# A minibinder against copper resistance protein B

Target, copper resistance protein B: MLPFHAQAMGDRQLFSSGSVDVDLTRLGSEIMVEWDGNWWLGSDYNKMVIRSRGEVGRQLHAHQAQLLYSRYISHFWDARIGMRYDQKPLPGWLGVAAVDGLAPYGIETGFSLYLGGKQALTGEIELAWPLQLTQKWVLEPYADISWSGREYIAADAGAGINLINAGLIFRYEFNRHIATYIDVYYATHTGSTRSLKRVAGEDVERGGVKIGLRLFNW

Starting binder: DDDDKELVPISDQIREVYRVLFRLVKYGVLSVEEAREYLRREYPDYSRKRIEETIAEFLREYR

In silico complex, binder last:
């Protein structure tokens, strides 16, 4: 506990909230459960954020957790800094610097830089564009783009842009707290990463349908 | 005043109102007046003052 810091915040209203997406998809003969959640605690300007995302089938395929300090920099943008821990596929710690916000036309946007892993510098761009069809139905195209500053042959990972994931979500929002969705997606490795993965006999692309549940504003 | 107690950070309220206005008003699903009613109905925990200020700013900047 940080007594003097916690006591200073005790005179102000402290808030917390979170969201989580959980979905199912088929990958070959395996049913995968995927999650992406975030939770925060703080005030108008300063929050601590925990993010966890991963996928599990017969065994854990991927898991990443982040602990971030988030600072409000404008009505539309937060800056974040912290640490990331990968449990799977390659365990390790990374530093995080990120900017997240609402771009013009309501586009949800995230830029993340990750420092100190096997590829030295990696990054991620996340875009989602929720298009309200009615007060309850949402059509949301999205894209995620990953890139790396250097190659890491032991994991069949090249430099440059190495993964593009895009999809179209059809979401029904029962209320501000619960929604269900269908996500039709396509993901592919690109650049030298695609070549490395193909030579290693790994899948270089996948596509499918996810069915899921979003719990949010908690 | 019964609007003094905040259940949601003011900065989060402003950003969420902008999000609603982009999603529903900018793309023509609702008029400004319909969006005002939507925000009052669906976001009863938000400050009415902040909602109106944000609507005014949106119309000035993004109309």
């Amino acid at each position: 506990m940080l007594p003097f810091h916690a006591q200073a915040m005790g005179d102000r209203q402290l808030f917390s909230s979170g969201s989580v997406d959980v979905d199912l998809t088929r990958l070959g003969s395996e049913i995968m459960v995927e999650w992406d959640g975030n939770w925060w605690l703080g005030s108008d300007y300063n929050k601590m954020v925990i993010r966890s995302r991963g996928e599990v089938g017969r065994q854990l395929h991927a898991h990443q957790a982040q602990l971030l300090y988030s600072r409000y920099i404008s009505h539309f943008w937060d800056a974040r800094i912290g640490m990331r821990y990968d449990q799977k596929p390659l365990p390790g710690w990374l530093g995080v610097a990120a900017v997240d916000g609402l771009a013009p036309y309501g586009i949800e946007t995230g830029f993340s830089l990750y420092l100190g892993g096997k590829q030295a510098l990696t990054g991620e761009i996340e875009l989602a564009w929720p298009l309200q069809l009615t007060q309850k139905w949402v059509l949301e195209p999205y894209a995620d783009i990953s890139w790396s500053g250097r190659e890491y042959i032991a994991a069949d990972a090249g430099a440059g842009i190495n993964l593009i994931n895009a999809g179209l979500i059809f979401r029904y929002e029962f209320n501000r707290h619960i929604a269900t969705y269908i996500d039709v997606y396509y993901a592919t490795h690109t650049g030298s990463t695609r070549s490395l993965k193909r030579v290693a006999g790994e899948d270089v692309e996948r596509g499918g349908v996810k069915i899921g549940l979003r719990l949010f504003n908690w | 005043d019964d609007d003094d107690k905040e259940l949601v950070p003011i900065s989060d309220q402003i950003r969420e109102v902008y999000r609603v206005l982009f999603r529903l008003v900018k793309y023509g699903v609702l008029s400004v007046e319909e969006a005002r009613e939507y925000l009052r109905r669906e976001y009863p925990d938000y400050s009415r003052k902040r909602i109106e200020e944000t609507i005014a700013e949106f119309l000035r900047e993004y109309r």

All structures and binding effects here are computed, and none has been tested by experiment.

## The arginines of helix 1

The first mutant, Arg15Gln/Arg23Lys, is predicted to bind far worse than the starting design, which is the reference until a mutant surpasses it. Binder Arg15 forms a salt bridge with target Asp78 and hydrogen bonds to the target backbone at Ser74 and His75, while binder Arg23 pairs with target Glu173. Glutamine lacks the charge and lysine the branched hydrogen-bonding tip, so either loss could matter. The mutant cannot be placed reliably on the target.

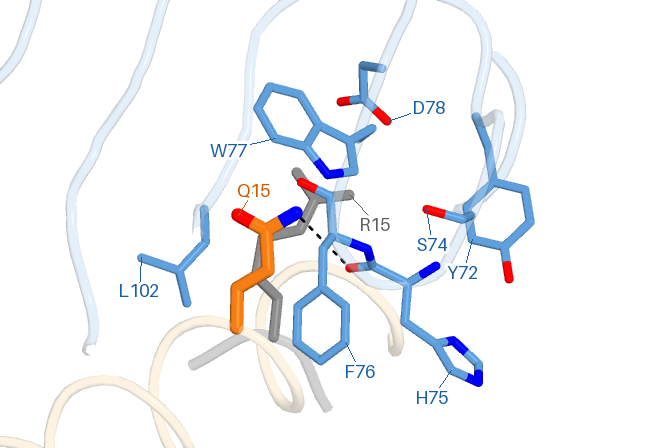
Arg15Gln beside target Ser74, His75 and Asp78, with the old side chain gray, the new one orange and target residues blue. Throughout, dashed lines are the polar contacts of just the one model drawn; the text follows the consensus of the predictions, so the two can differ.

The predicted affinity of Pro9Met/Arg23Ile comes out far behind the reference, again without a dependable bound structure. In the reference, Pro9 of the binder's leading loop rests against target Phe15, Trp40 and Asp44. Methionine may loosen that loop, and isoleucine cannot reproduce the polar bonds of Arg23, but the effects cannot be separated.

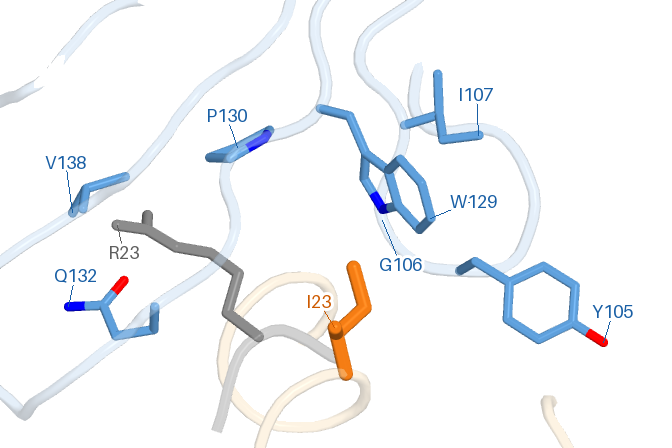
Arg23Ile, laid onto the earlier pose, near target Trp129, Pro130 and Gln132.

## The leading loop and the entry to helix 1

Leu7Ser raises predicted binding and becomes the reference. Both residues only graze target Phe15, so the contacts do not explain the gain. Serine may simply suit a loosely contacted loop position better than a hydrophobic side chain.

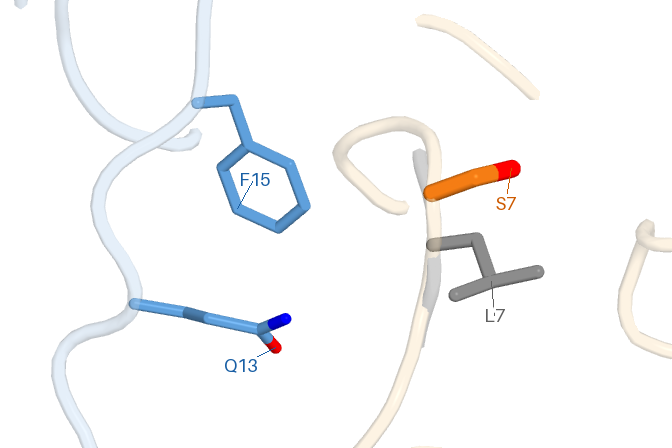
Leu7Ser near target Gln13 and Phe15.

With Ile10Arg, the modeled interaction is reinforced, and this substitution is also kept. Either residue, at the start of helix 1, hydrogen bonds to target Asp44 through its backbone. The positive charge may complement that acidic neighbor, although no salt bridge appears.

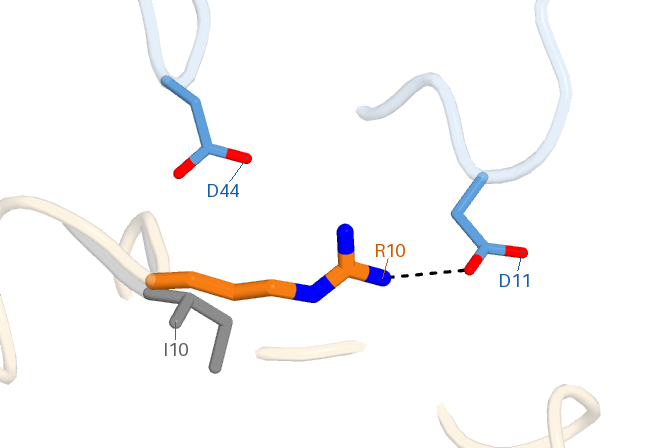
Ile10Arg near target Asp11 and Asp44.

## The two ends of helix 1 and their adjoining loops

Leu24Tyr makes little difference to predicted binding and is not retained. At the far end of helix 1, leucine lies against target Gln132. Tyrosine keeps that contact, reaches target Gln135, and hydrogen bonds to both. Meanwhile binder Pro9 and Ser11 lose contacts with target Asp44, which may offset the gain.

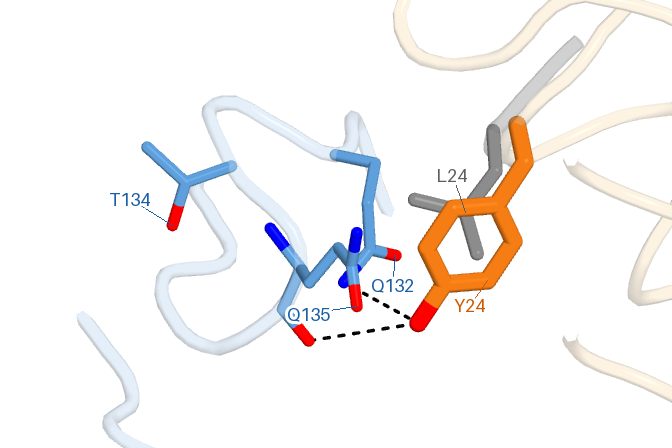
Leu24Tyr beside target Gln132, Thr134 and Gln135.

The computed affinity of Glu6Arg/Leu24Tyr comes out ahead, and both substitutions enter the reference. Tyr24 behaves as before. In the leading loop, Glu6 touches target Phe15 and makes a backbone hydrogen bond to target Gln13. Arg6 lies against both, bonds to the backbone of target Gly10 and forms a salt bridge with target Asp44. Since Leu24Tyr alone is neutral, the charge reversal probably supplies the gain, at least alongside tyrosine.

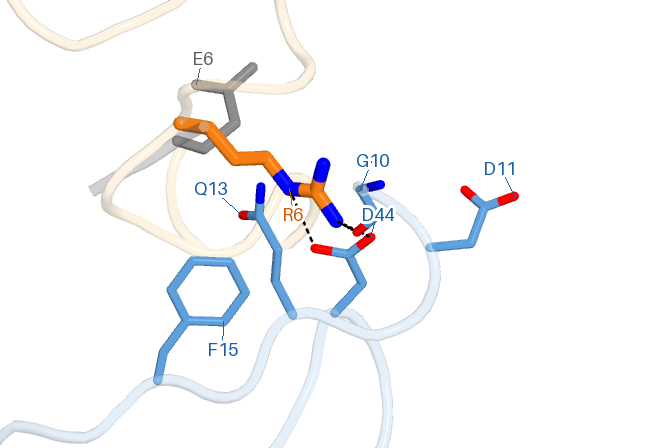
Glu6Arg near target Gly10, Gln13, Phe15 and Asp44.

Ile14Leu/Arg23Gln/Tyr27Phe sharply lowers predicted binding. Leu14 only brushes target His75, where isoleucine sits snugly. Gln23 still touches target Pro130 but loses the hydrogen bond to target Gln132 and the salt bridge to target Glu173. Either ring at binder position 27 meets target Trp129. The lost arginine is a plausible cause, though it is not isolated.

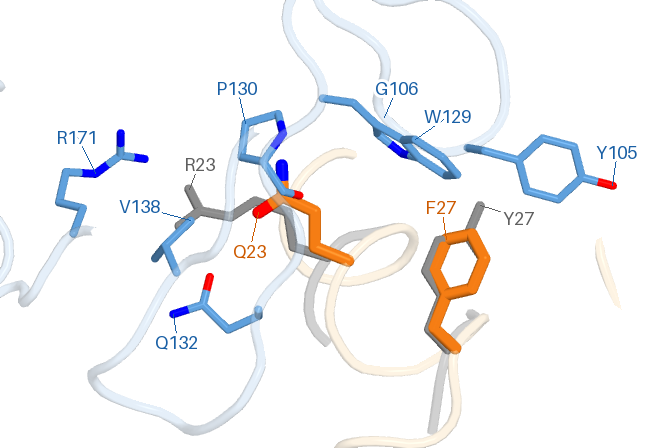
Arg23Gln and Tyr27Phe near target Trp129, Pro130 and Gln132.

With Arg6Val/Phe22Tyr/Tyr24Pro, the modeled interaction is severely undermined, and no trustworthy pose emerges. Valine cannot form the salt bridge of Arg6. Tyrosine adds a hydroxyl where binder Phe22 fits against target Leu102, Tyr105 and Gly106, and proline may distort helix 1. Any of these could contribute.

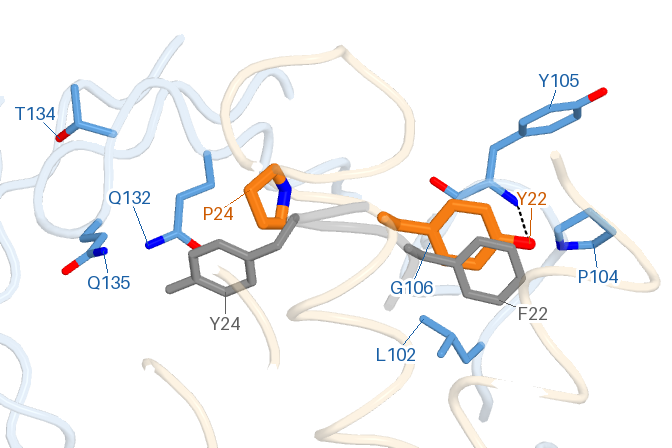
Phe22Tyr and Tyr24Pro near target Leu102, Tyr105 and Gln132.

## The supporting helices and the rim

Ala56Asp leaves predicted binding about the same, so the reference stands. Neither residue at this helix 3 position makes lasting contact with the target, consistent with the added charge having little effect.

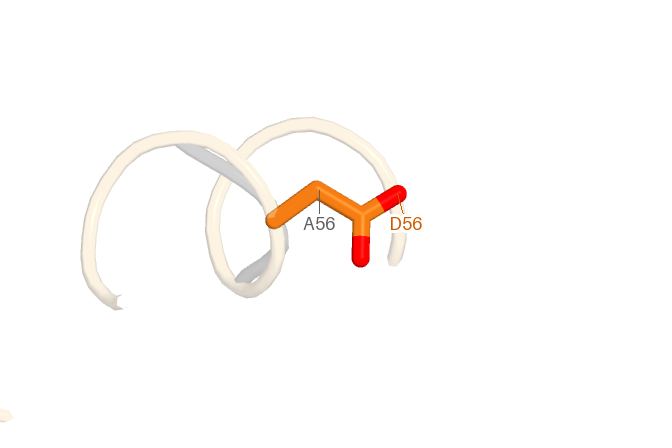
Ala56Asp, with no target residue close enough to be drawn.

The predicted affinity of Gln13Leu/Lys26Met/Glu42Ile comes out ahead, and all three are carried forward. In helix 1, position 13 stays clear of the target, while methionine replaces lysine against target Tyr105, perhaps a better nonpolar partner for the ring. In helix 2, Ile42 gives up a backbone hydrogen bond to target Arg176, which binder Asp3 now engages. Binder Ser7 settles against target Phe15 and binder Ser11 regains its backbone bond to target Asp44, while binder Arg6 loses its salt bridge. No single substitution can be credited.

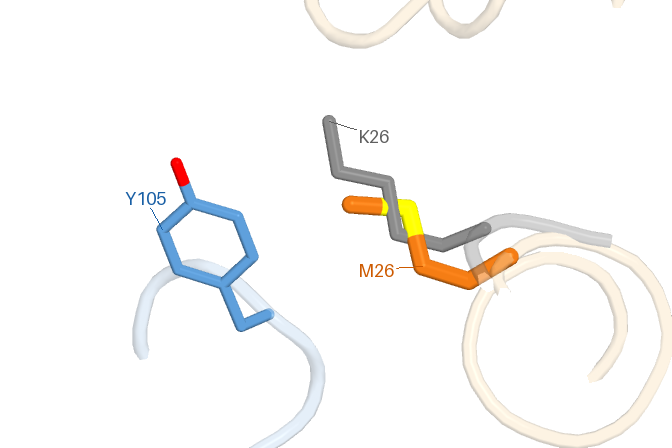
Lys26Met against target Tyr105.

## The contacts around target Asp44 and Gln132

Pro9Val/Arg10Lys/Leu30Ile brings predicted binding far below the reference. Proline nestles among target Phe15, Trp40, Ser43 and Asp44, whereas valine holds no steady contact. Lys10 touches target Asp44 without the former backbone bond, and loop residue Ile30 preserves the contact with target Gln135. The damage appears to center on the entry to helix 1.

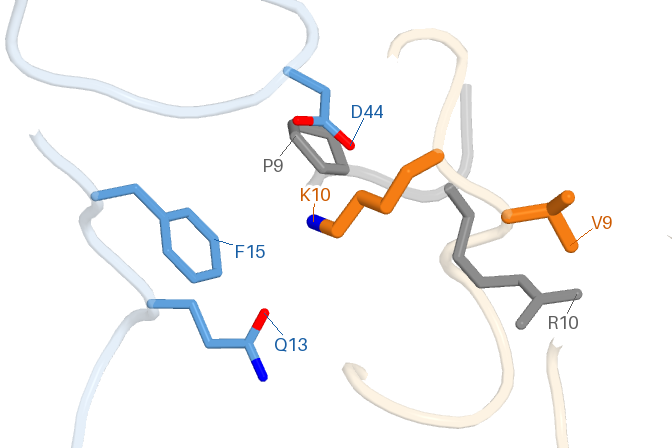
Pro9Val and Arg10Lys near target Phe15 and Asp44, with the old binder laid onto the new pose.

With Pro9Val/Tyr18Gln/Leu30Glu, the computed interaction is greatly weakened, and the binder shifts. Valine again fails to take over proline's packing. Gln18 in helix 1 keeps tyrosine's contact with target Phe76 and adds hydrogen bonds to target His75, while Glu30 still meets target Gln135. Suspicion falls on Pro9Val, shared with the preceding mutant, but it is not tested alone.

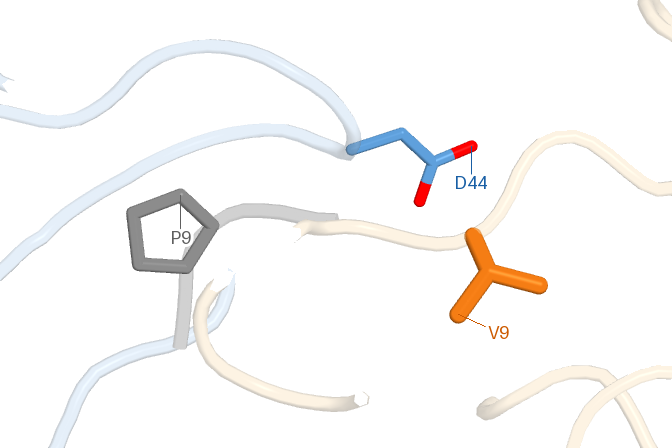
Pro9Val near target Asp44, with the old binder laid onto the new pose.

Ser11His/Tyr24Pro/Val29Arg is expected to bind far worse, and it too shifts the pose. The bulkier His11 bonds to target His75 but loses serine's hydrogen bonds with target Asp44 and Tyr45. Pro24 leaves target Gln132, and loop residue Arg29 merely skims the target, where valine fits against its Gln132, Thr134 and Gln135. Both ends of helix 1 thus appear disturbed.

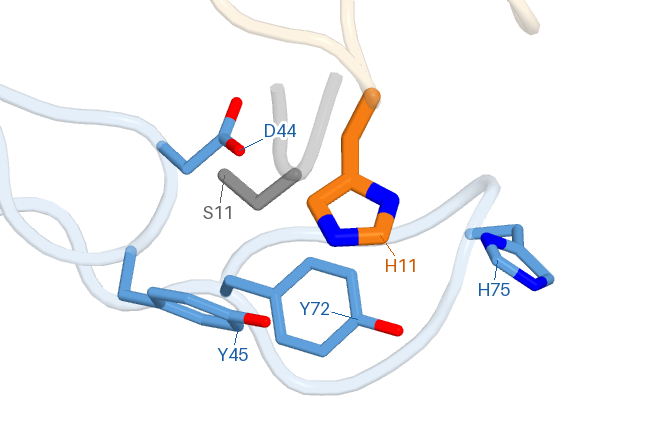
Ser11His among target Asp44, Tyr45, Tyr72 and His75.

The modeled affinity of Tyr24Pro alone falls far behind the reference. Its contact with target Gln132 disappears, the binder moves, and distant binder Ser11 loses its hold on target Asp44. Since leucine and tyrosine perform similarly here, the likely cause is proline itself, whose ring and missing amide hydrogen disrupt helices. This could also account for much of the loss in the earlier Pro24 mutants.

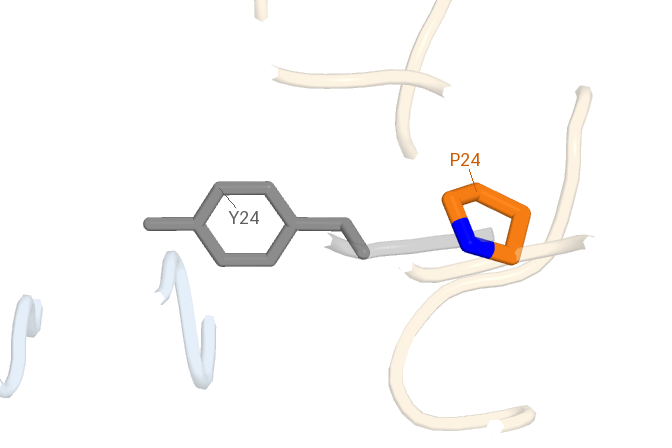
Tyr24Pro, with the old binder laid onto the new pose and no target residue close enough to be drawn.

Val29Met/Tyr62Ile sends predicted binding steeply down. Met29 retains target Gln132 but loses target Thr134 and Gln135, suggesting that compact valine fits better than a long side chain. In helix 3, Ile62 loses tyrosine's contact with target Tyr105. Either change may be responsible.

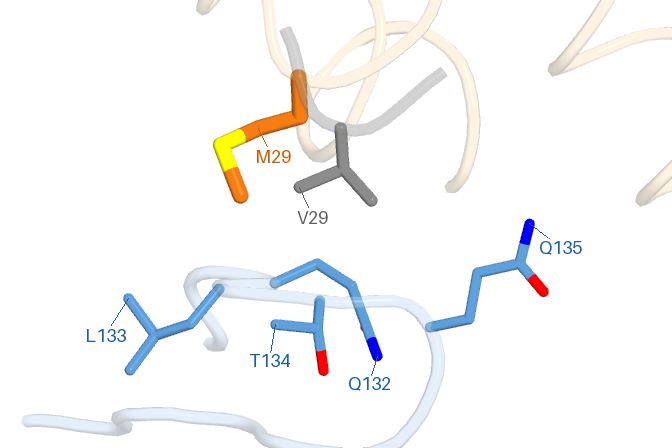
Val29Met beside target Gln132, Thr134 and Gln135.

## The interface as a whole

The best design carries Glu6Arg/Leu7Ser/Ile10Arg/Gln13Leu/Leu24Tyr/Lys26Met/Glu42Ile and is predicted to bind far better than the start, with a confidently modeled interface.

Its sequence is: DDDDKRSVPRSDLIREVYRVLFRYVMYGVLSVEEAREYLRRIYPDYSRKRIEETIAEFLREYR

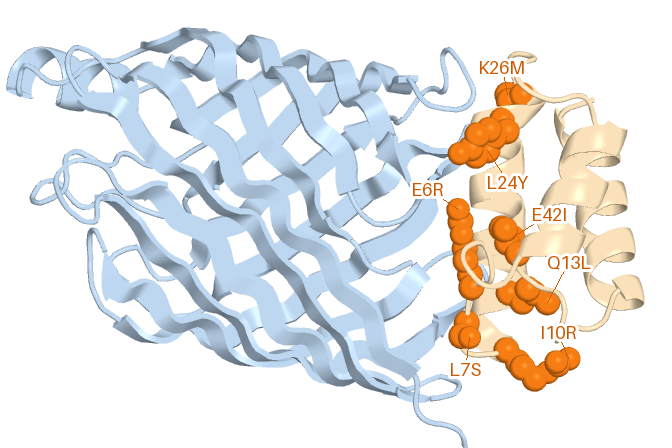
The final complex, with the target pale blue, the binder pale orange and side chains that differ from the start as orange spheres.

The predictions favor a helix with complementary charges: binder Asp12, Arg15, Arg19 and Arg23 pair with target Lys47, Asp78, Glu108 and Glu173, respectively. Aromatic and nonpolar side chains lie between and beyond them, with binder Tyr18 on target Phe76, and binder Phe22, Met26 and the helix 3 residue Tyr62 around target Tyr105.

At the ends of helix 1, the models favor compact residues: rigid Pro9, hydrogen-bonding Ser11 and branched Val29, although the evidence for these comes from combined substitutions. The clearest individual gains come from serine at binder position 7 and arginine at position 10, with arginine at 6 probably helping too.

The predictions argue most directly against proline at binder position 24, and more tentatively against replacing Pro9, Arg15 or Arg23 or lengthening Val29. Added hydrogen bonds need not improve predicted binding when existing contacts are lost in exchange.